How does a protein grip a surface that is oily in one place and charged in the next? The target here, a cupin domain-containing protein from an Armatimonadota bacterium, sets nonpolar side chains among acids, bases and exposed backbone groups. A binder must cover the nonpolar patches while repaying any polar group that it deprives of water.

Target sequence: MAKISIDSLVEFGDTFVRKNLADIPELQMNLVTLPAGQSLPAHNANSNVRLLVLQGELTVDVAGDMITLGVHEMADTTTGTPMQIMNKSAVDTAFLVIKTPNPES

Starting nanobody (VHH) sequence: QVQLVESGGGLVQVGGSLRLSCVVSGSDFSLYDVGWYRQAPGKRREMVADITNGDIIDYAGSVKGRFTISRDNAKKTSYLQMNNVKPEDTGVYYCRLQLLNSYWGQGTQVTVSS

Backbone model:
């Protein structure tokens, strides 16, 4: 049994950082940090995805619908949904990406 | 759309060297972590080496000191230099790009012979 302190893992650099927190067949969980004003490439969701904001603010395009998530807000989407995760805010943002099932197993 | 093509596989004698390449198209390569994996017949695919978008490198214990991963963001290419190869290095070698999704190449065969 191990404790994970997310605060100790949050790091901001010149571009996004991804750190894996869980990688089992049932679930993939990554901590992602995305500097202010940066965006990740658009893609299609490869699993059922949940995004949970821990710090800052995200803007997420889900099949053309723009959604803004603040601290402790969550959005979800299903496999195949086109999406893009963006930090359009002035603050560095940290969030979890949770996928069930693990698309890599 | 992201595409990965591995090359450089083939037959190599025990103790020899081989250099694998993974050429990527359809992405901003510099954002992705790059990994090399291998699979021998009847075995699970295993990690060999990984290099992050921040140039942090990790190796499997079985290849540390013999293999070197690198990346050239301008050429959108990752390399796996395999030195002092052993029979257990035989397998299909796959390149992996990872950001939110993973993308895999089709693999290149490496066969180590005595």

Residues are numbered sequentially along each chain, without an antibody numbering scheme. All structures and binding effects are computed, with none measured.

In the starting model, the binder's L31 (CDR1) and L99 (CDR3) lie against the target's F16 and P41, while its L99 and L100 both meet the target's L40. Binder D33 and R96 form salt bridges with target R18 and E104, respectively. Each variant carries a set of swaps in the binder and is compared with the template, the best design up to that point.

## Variant 1: positions 54 and 101

The binder with G54L and N101A is predicted to fall far short of the template. G54, in CDR2, has no stable contact, whereas N101, in CDR3, hydrogen-bonds to the target's N46, K99 and N44 backbone. Alanine cannot make those side-chain bonds, and leucine restricts the backbone more than glycine does. The variant cannot be placed reliably on the target, and neither swap can be singled out.

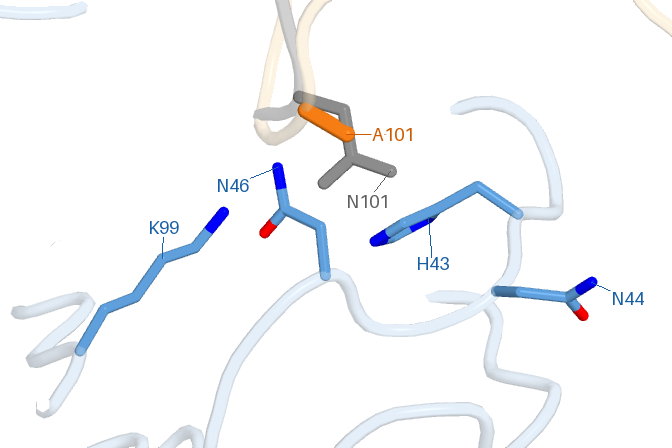
N101A near target H43, N44, N46 and K99, with the old side chain in gray, the new in orange and target residues in blue. Only one of the repeated predictions is pictured each time, with dashes for its possible hydrogen bonds; the description keeps to bonds found in a majority of the models.

## Variant 2: positions 31, 58 and 98

The L31F, D58S, Q98D variant underperforms the template in predicted binding. In CDR3, D98 turns a hydrogen bond with target R18 into a salt bridge, and binder L100 gains target I85. However, F31 keeps only target P41, binder N53 loses its bond to the target's F16 backbone, and binder L99 leaves target L40. These losses may outweigh the gains. Position 58 has no lasting contact in either form.

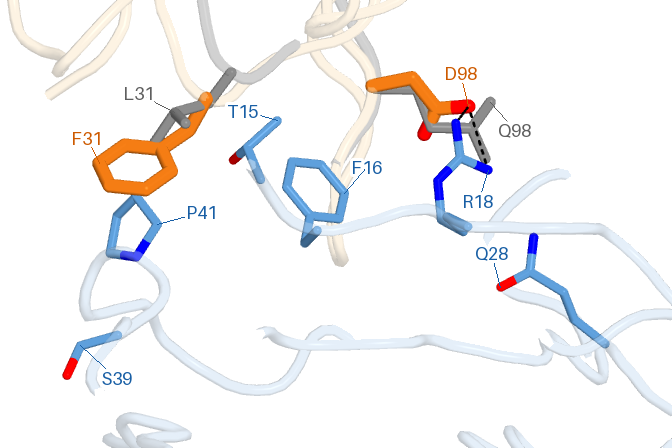
L31F and Q98D beside target F16, R18 and P41.

## Variant 3: positions 55, 56 and 58

The combination D55G, I56T and D58N is predicted to be affinity-neutral. None of these CDR2 positions engages the target steadily, before or after, which probably explains why shedding negative charge here matters so little. The template is unchanged.

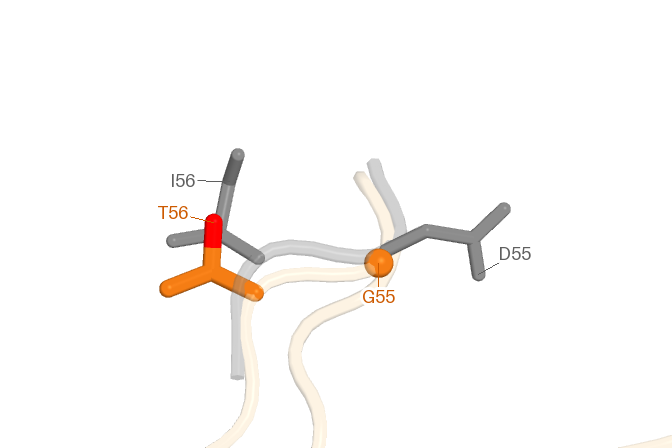
D55G and I56T, with no target residue close enough to be drawn.

## Variant 4: positions 31 and 98

The binder with L31F and Q98D is expected to bind less well than the template. F31 now meets target F16, L40 and P41, D98 forms a salt bridge with target R18, and binder L100 again reaches target I85. These plausible contacts do not explain the decline. Comparison with variant 2 does show that the pair loses even without D58S.

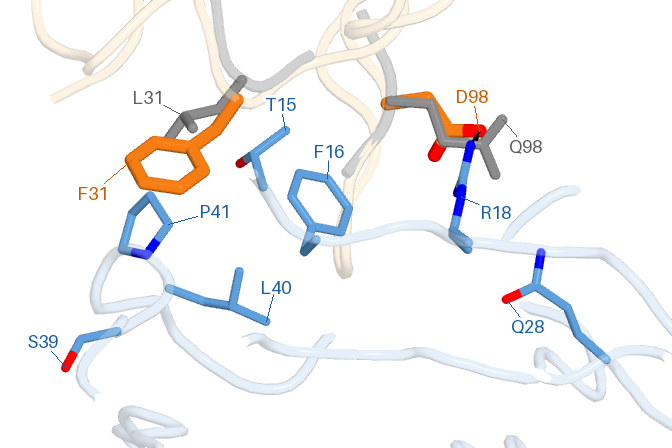
L31F and Q98D with target F16, R18, L40 and P41.

## Variant 5: positions 52, 53 and 54

The T52S, N53H, G54L variant outperforms the template in modelled binding. H53 preserves the asparagine's hydrogen bond to the target's F16 backbone and also rests against that residue. L54 grazes target T15 and V17, while position 52 stays out of contact. Histidine's ability to offer both a polar bond and a flat ring is a plausible source of the gain, though it is not tested alone. All three swaps enter the template.

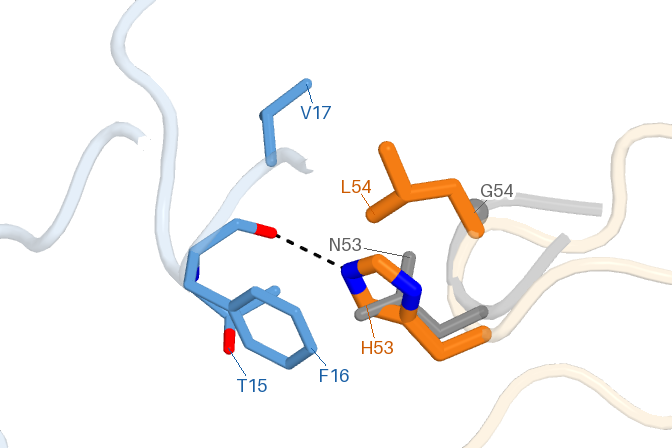
N53H and G54L beside target T15, F16 and V17.

## Variant 6: positions 54 and 96

Together, L54Y and R96W are predicted to be affinity-reducing. Y54 only skims target F16, V17 and R18, so its added bulk buys little contact. In CDR3, W96 gives up the salt bridge to target E104 and finds no replacement. The lost charge pair is the likelier cause.

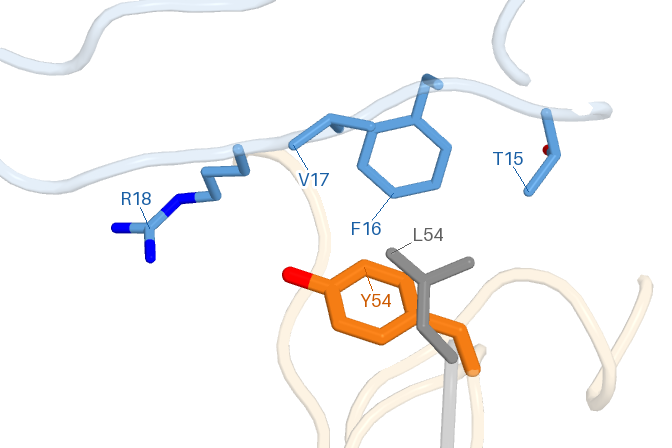
L54Y near target T15, F16, V17 and R18.

## Variant 7: positions 32, 33 and 100

The binder with Y32R, D33S and L100I is predicted to trail the template by a wide margin. No trustworthy complex emerges, so only the old contacts offer clues. In CDR1, Y32 brushes target P41, and D33 makes a salt bridge to target R18 that serine cannot reproduce. L100 fits against target L40 and H43, where isoleucine's branch near the backbone might sit differently. Any of these could contribute.

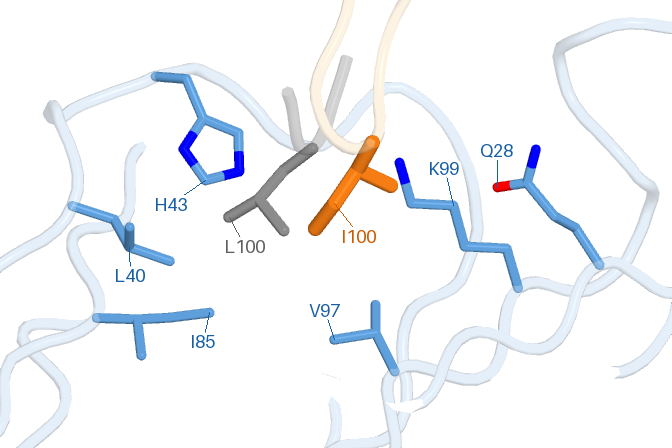
L100I, with the variant laid onto the earlier design's pose, near target L40, H43, I85 and K99.

## Variant 8: positions 31, 53 and 101

Predicted binding of the L31M, H53M, N101Y variant is far poorer than the template's, and its position on the target is uncertain. Flexible methionines replace both residues, L31 and H53, that flank target F16 from CDR1 and CDR2. Tyrosine may also be too large for the space that N101 occupies beside target N44 and N46.

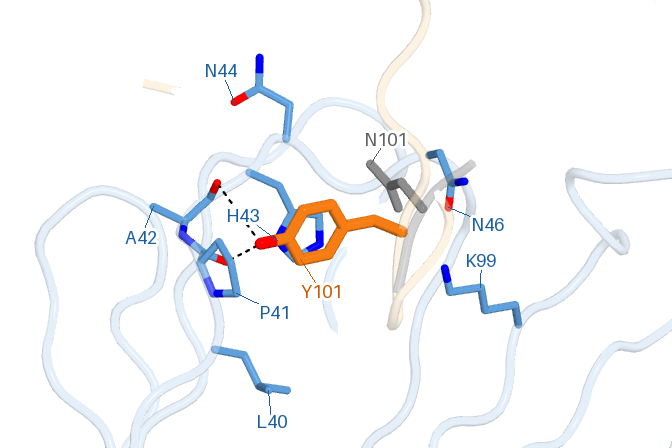
N101Y among target H43, N44, N46 and K99.

## Variant 9: positions 27 and 31

The pair S27T and L31F is computed to be affinity-enhancing. Where leucine meets target F16 and P41, phenylalanine extends the contact to Q38 and L40, and T27 adds a glancing touch on P41. The broader ring probably covers this largely nonpolar patch more fully. L31F also appears in the losing variants 2 and 4, so its value may depend on its companions. Both swaps are carried forward.

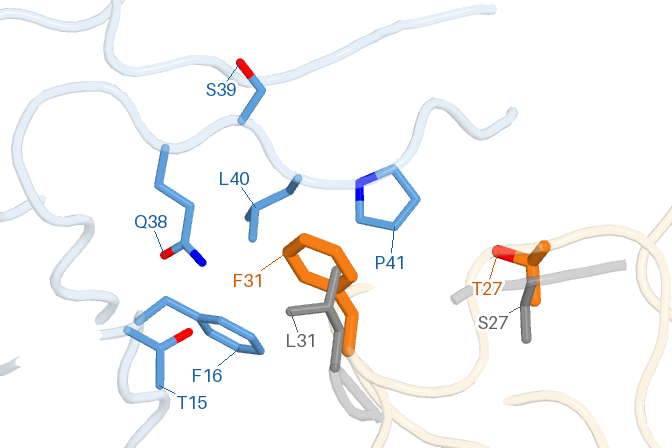
L31F and S27T beside target F16, Q38, L40 and P41.

## Variant 10: positions 32 and 103

The binder with Y32L and Y103T is expected to bind far more weakly than the template. Y32 only brushes target P41, and Y103 only brushes target H43. Their replacements make no sustained contact, but such small losses hardly explain so large a drop. One or both tyrosines may help support the binding loops.

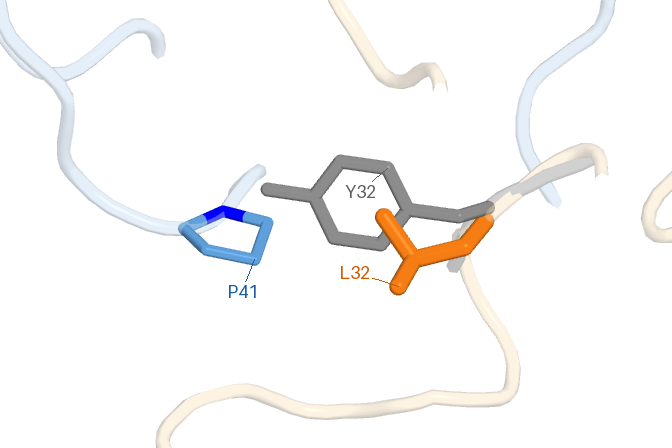
Y32L near target P41.

## Variant 11: positions 100 and 101

The L100D, N101S variant greatly underperforms the template in predicted binding. D100 gains a hydrogen bond to target H43 and a salt bridge to target K99, but loses the backbone bond to that lysine. S101 retains only the bond to target N46, and binder Q98 slips away from target R18. The new polar contacts may not repay the cost of stripping water from a carboxylate where leucine used to sit.

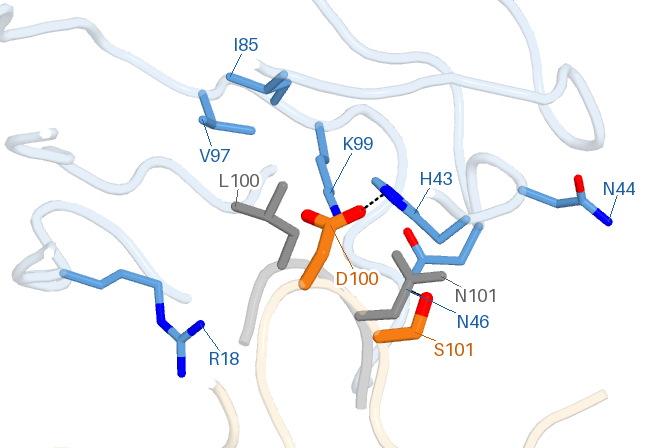
L100D and N101S near target H43, N44, N46 and K99.

## Variant 12: positions 31, 54 and 96

The set F31L, L54V and R96D is predicted to be strongly affinity-reducing. L31 holds only target P41, surrendering F16, Q38 and L40, while V54 grazes target T15 much as leucine does. D96 abolishes the salt bridge with target E104. New contacts, from binder H53 to target T15 and binder W104 to target E104, apparently cannot make up for the lost ring and reversed charge.

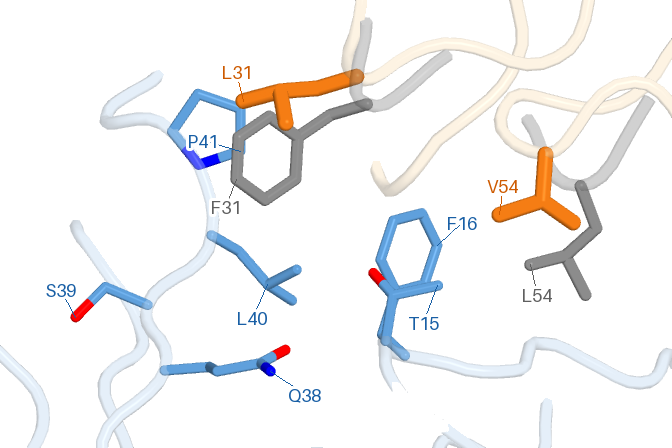
F31L and L54V with target T15, F16, L40 and P41.

## Variant 13: positions 31, 32 and 33

The binder with F31Y, Y32R and D33Y ranks far below the template in predicted binding, with no dependable placement on the target. The swaps bring a hydroxyl to the patch around target F16, a positive charge near target P41, and a neutral ring in place of target R18's acidic partner. As in variant 7, Y32 and D33 change together, so their roles remain entangled.

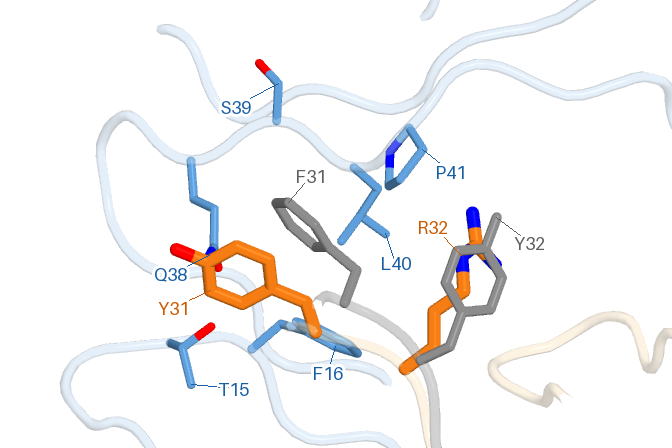
F31Y and Y32R, with the variant laid onto the earlier design's pose, near target F16, L40 and P41.

## Variant 14: positions 28 and 99

The D28W, L99R variant's modelled binding is far worse than the template's, and the complex is poorly defined. Binder D28, in CDR1, is peripheral, just reaching target P41. Binder L99 lies against target F16 and P41 while its backbone bonds to target R18. An arginine there would bring charge into a nonpolar contact beside another arginine, making it the stronger suspect.

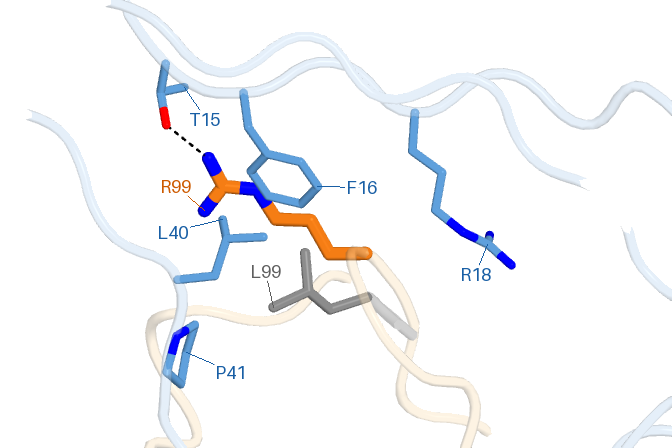
L99R among target F16, R18, L40 and P41.

## Variant 15: positions 96 and 99

R96Y with L99D is computed to be severely affinity-reducing, and again no binding geometry is convincing. Tyrosine cannot keep the salt bridge to target E104, and aspartate is a poor match for target F16 and P41. Variants with either charge at binder position 99 fare badly, suggesting a need for nonpolar contact, although each carries a second swap.

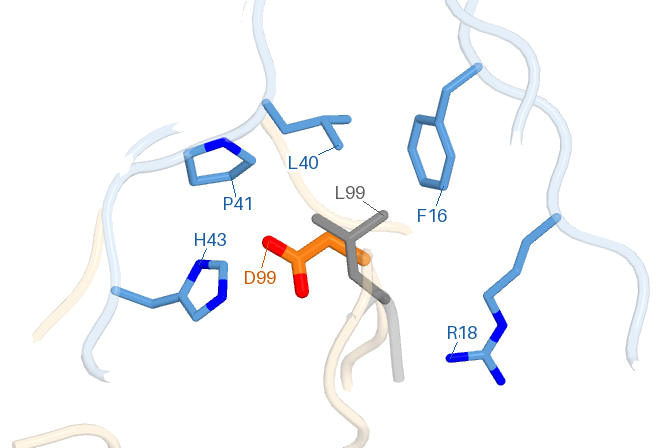
L99D near target F16, R18, L40 and P41.

## Variant 16: positions 96, 98 and 101

The binder with R96K, Q98D and N101A is predicted to outbind the template. K96 keeps the salt bridge to target E104. D98 gains one with target R18 but also lies near E104, a repulsion that the lysine may soften. A101 trades asparagine's hydrogen bonds for contact with target H43, and binder Y32 settles against target P41.

All three swaps join the template. Q98D and N101A both occur in earlier losing variants, so their effects seem to depend on context, and N101's hydrogen bonds are evidently dispensable in this setting.

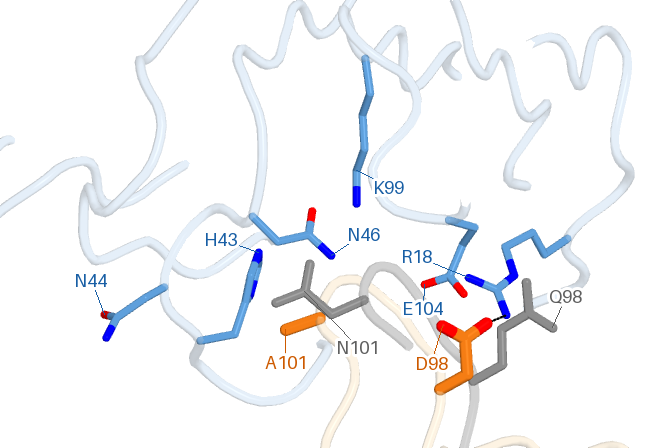
N101A and Q98D with target R18, H43, N46 and E104.

## Variant 17: positions 98 and 100

The D98Q, L100D variant falls far behind the template in predicted binding. Q98 loses the salt bridge and only grazes target R18 and E104. D100 bonds to target H43 and forms a salt bridge with target K99, but abandons target L40 and I85. Unlike in variant 11, the backbone bond to K99 survives, so the loss of leucine's nonpolar bulk is a plausible common cause.

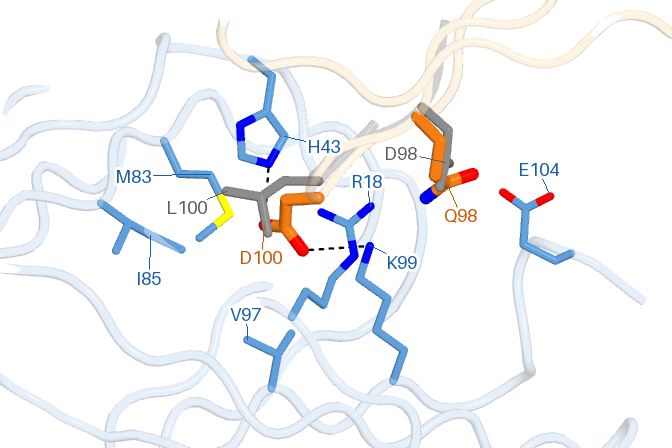
L100D and D98Q near target R18, H43, I85, K99 and E104.

## What the target asks of a binder

The best design is variant 16, which carries S27T, L31F, T52S, N53H, G54L, R96K, Q98D and N101A. It is predicted to bind far better than the starting nanobody, with a confidently modelled interface.

Final sequence: QVQLVESGGGLVQVGGSLRLSCVVSGTDFSFYDVGWYRQAPGKRREMVADISHLDIIDYAGSVKGRFTISRDNAKKTSYLQMNNVKPEDTGVYYCKLDLLASYWGQGTQVTVSS

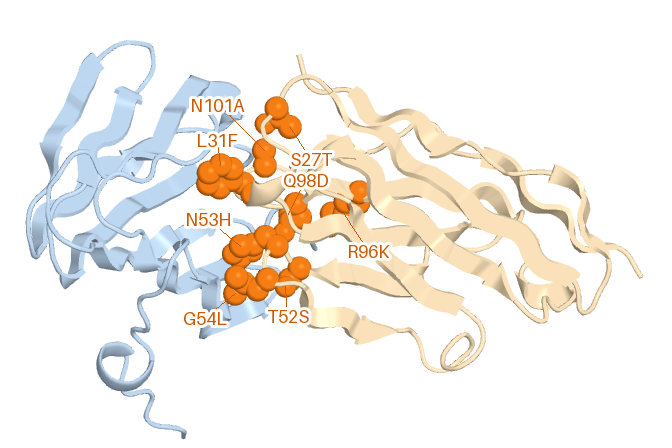
The final complex, with the target in pale blue, the binder in pale orange and side chains that differ from the start as orange spheres.

The predictions favor a nonpolar center, with binder F31 and L99 covering target F16 and P41, and binder L100 against target L40, H43 and I85. The backbones of the two leucines bond to target R18 and K99, respectively. At binder position 53, the favored histidine both touches target F16 and bonds to its backbone.

Around this center, the models favor complementary charge: binder D33 and, in the right company, D98 for target R18, and a basic residue at binder position 96 for target E104, which binder S102 also hydrogen-bonds. Position 101 can be as small as alanine in the final context, and positions 55, 56 and 58 tolerate the changes tried.

The predictions argue against charge at binder positions 99 and 100, even when it creates a salt bridge, and against losing the acid at 33, the base at 96 or the tyrosines at 32 and 103. Because every variant combines swaps, these preferences are best supported as a set.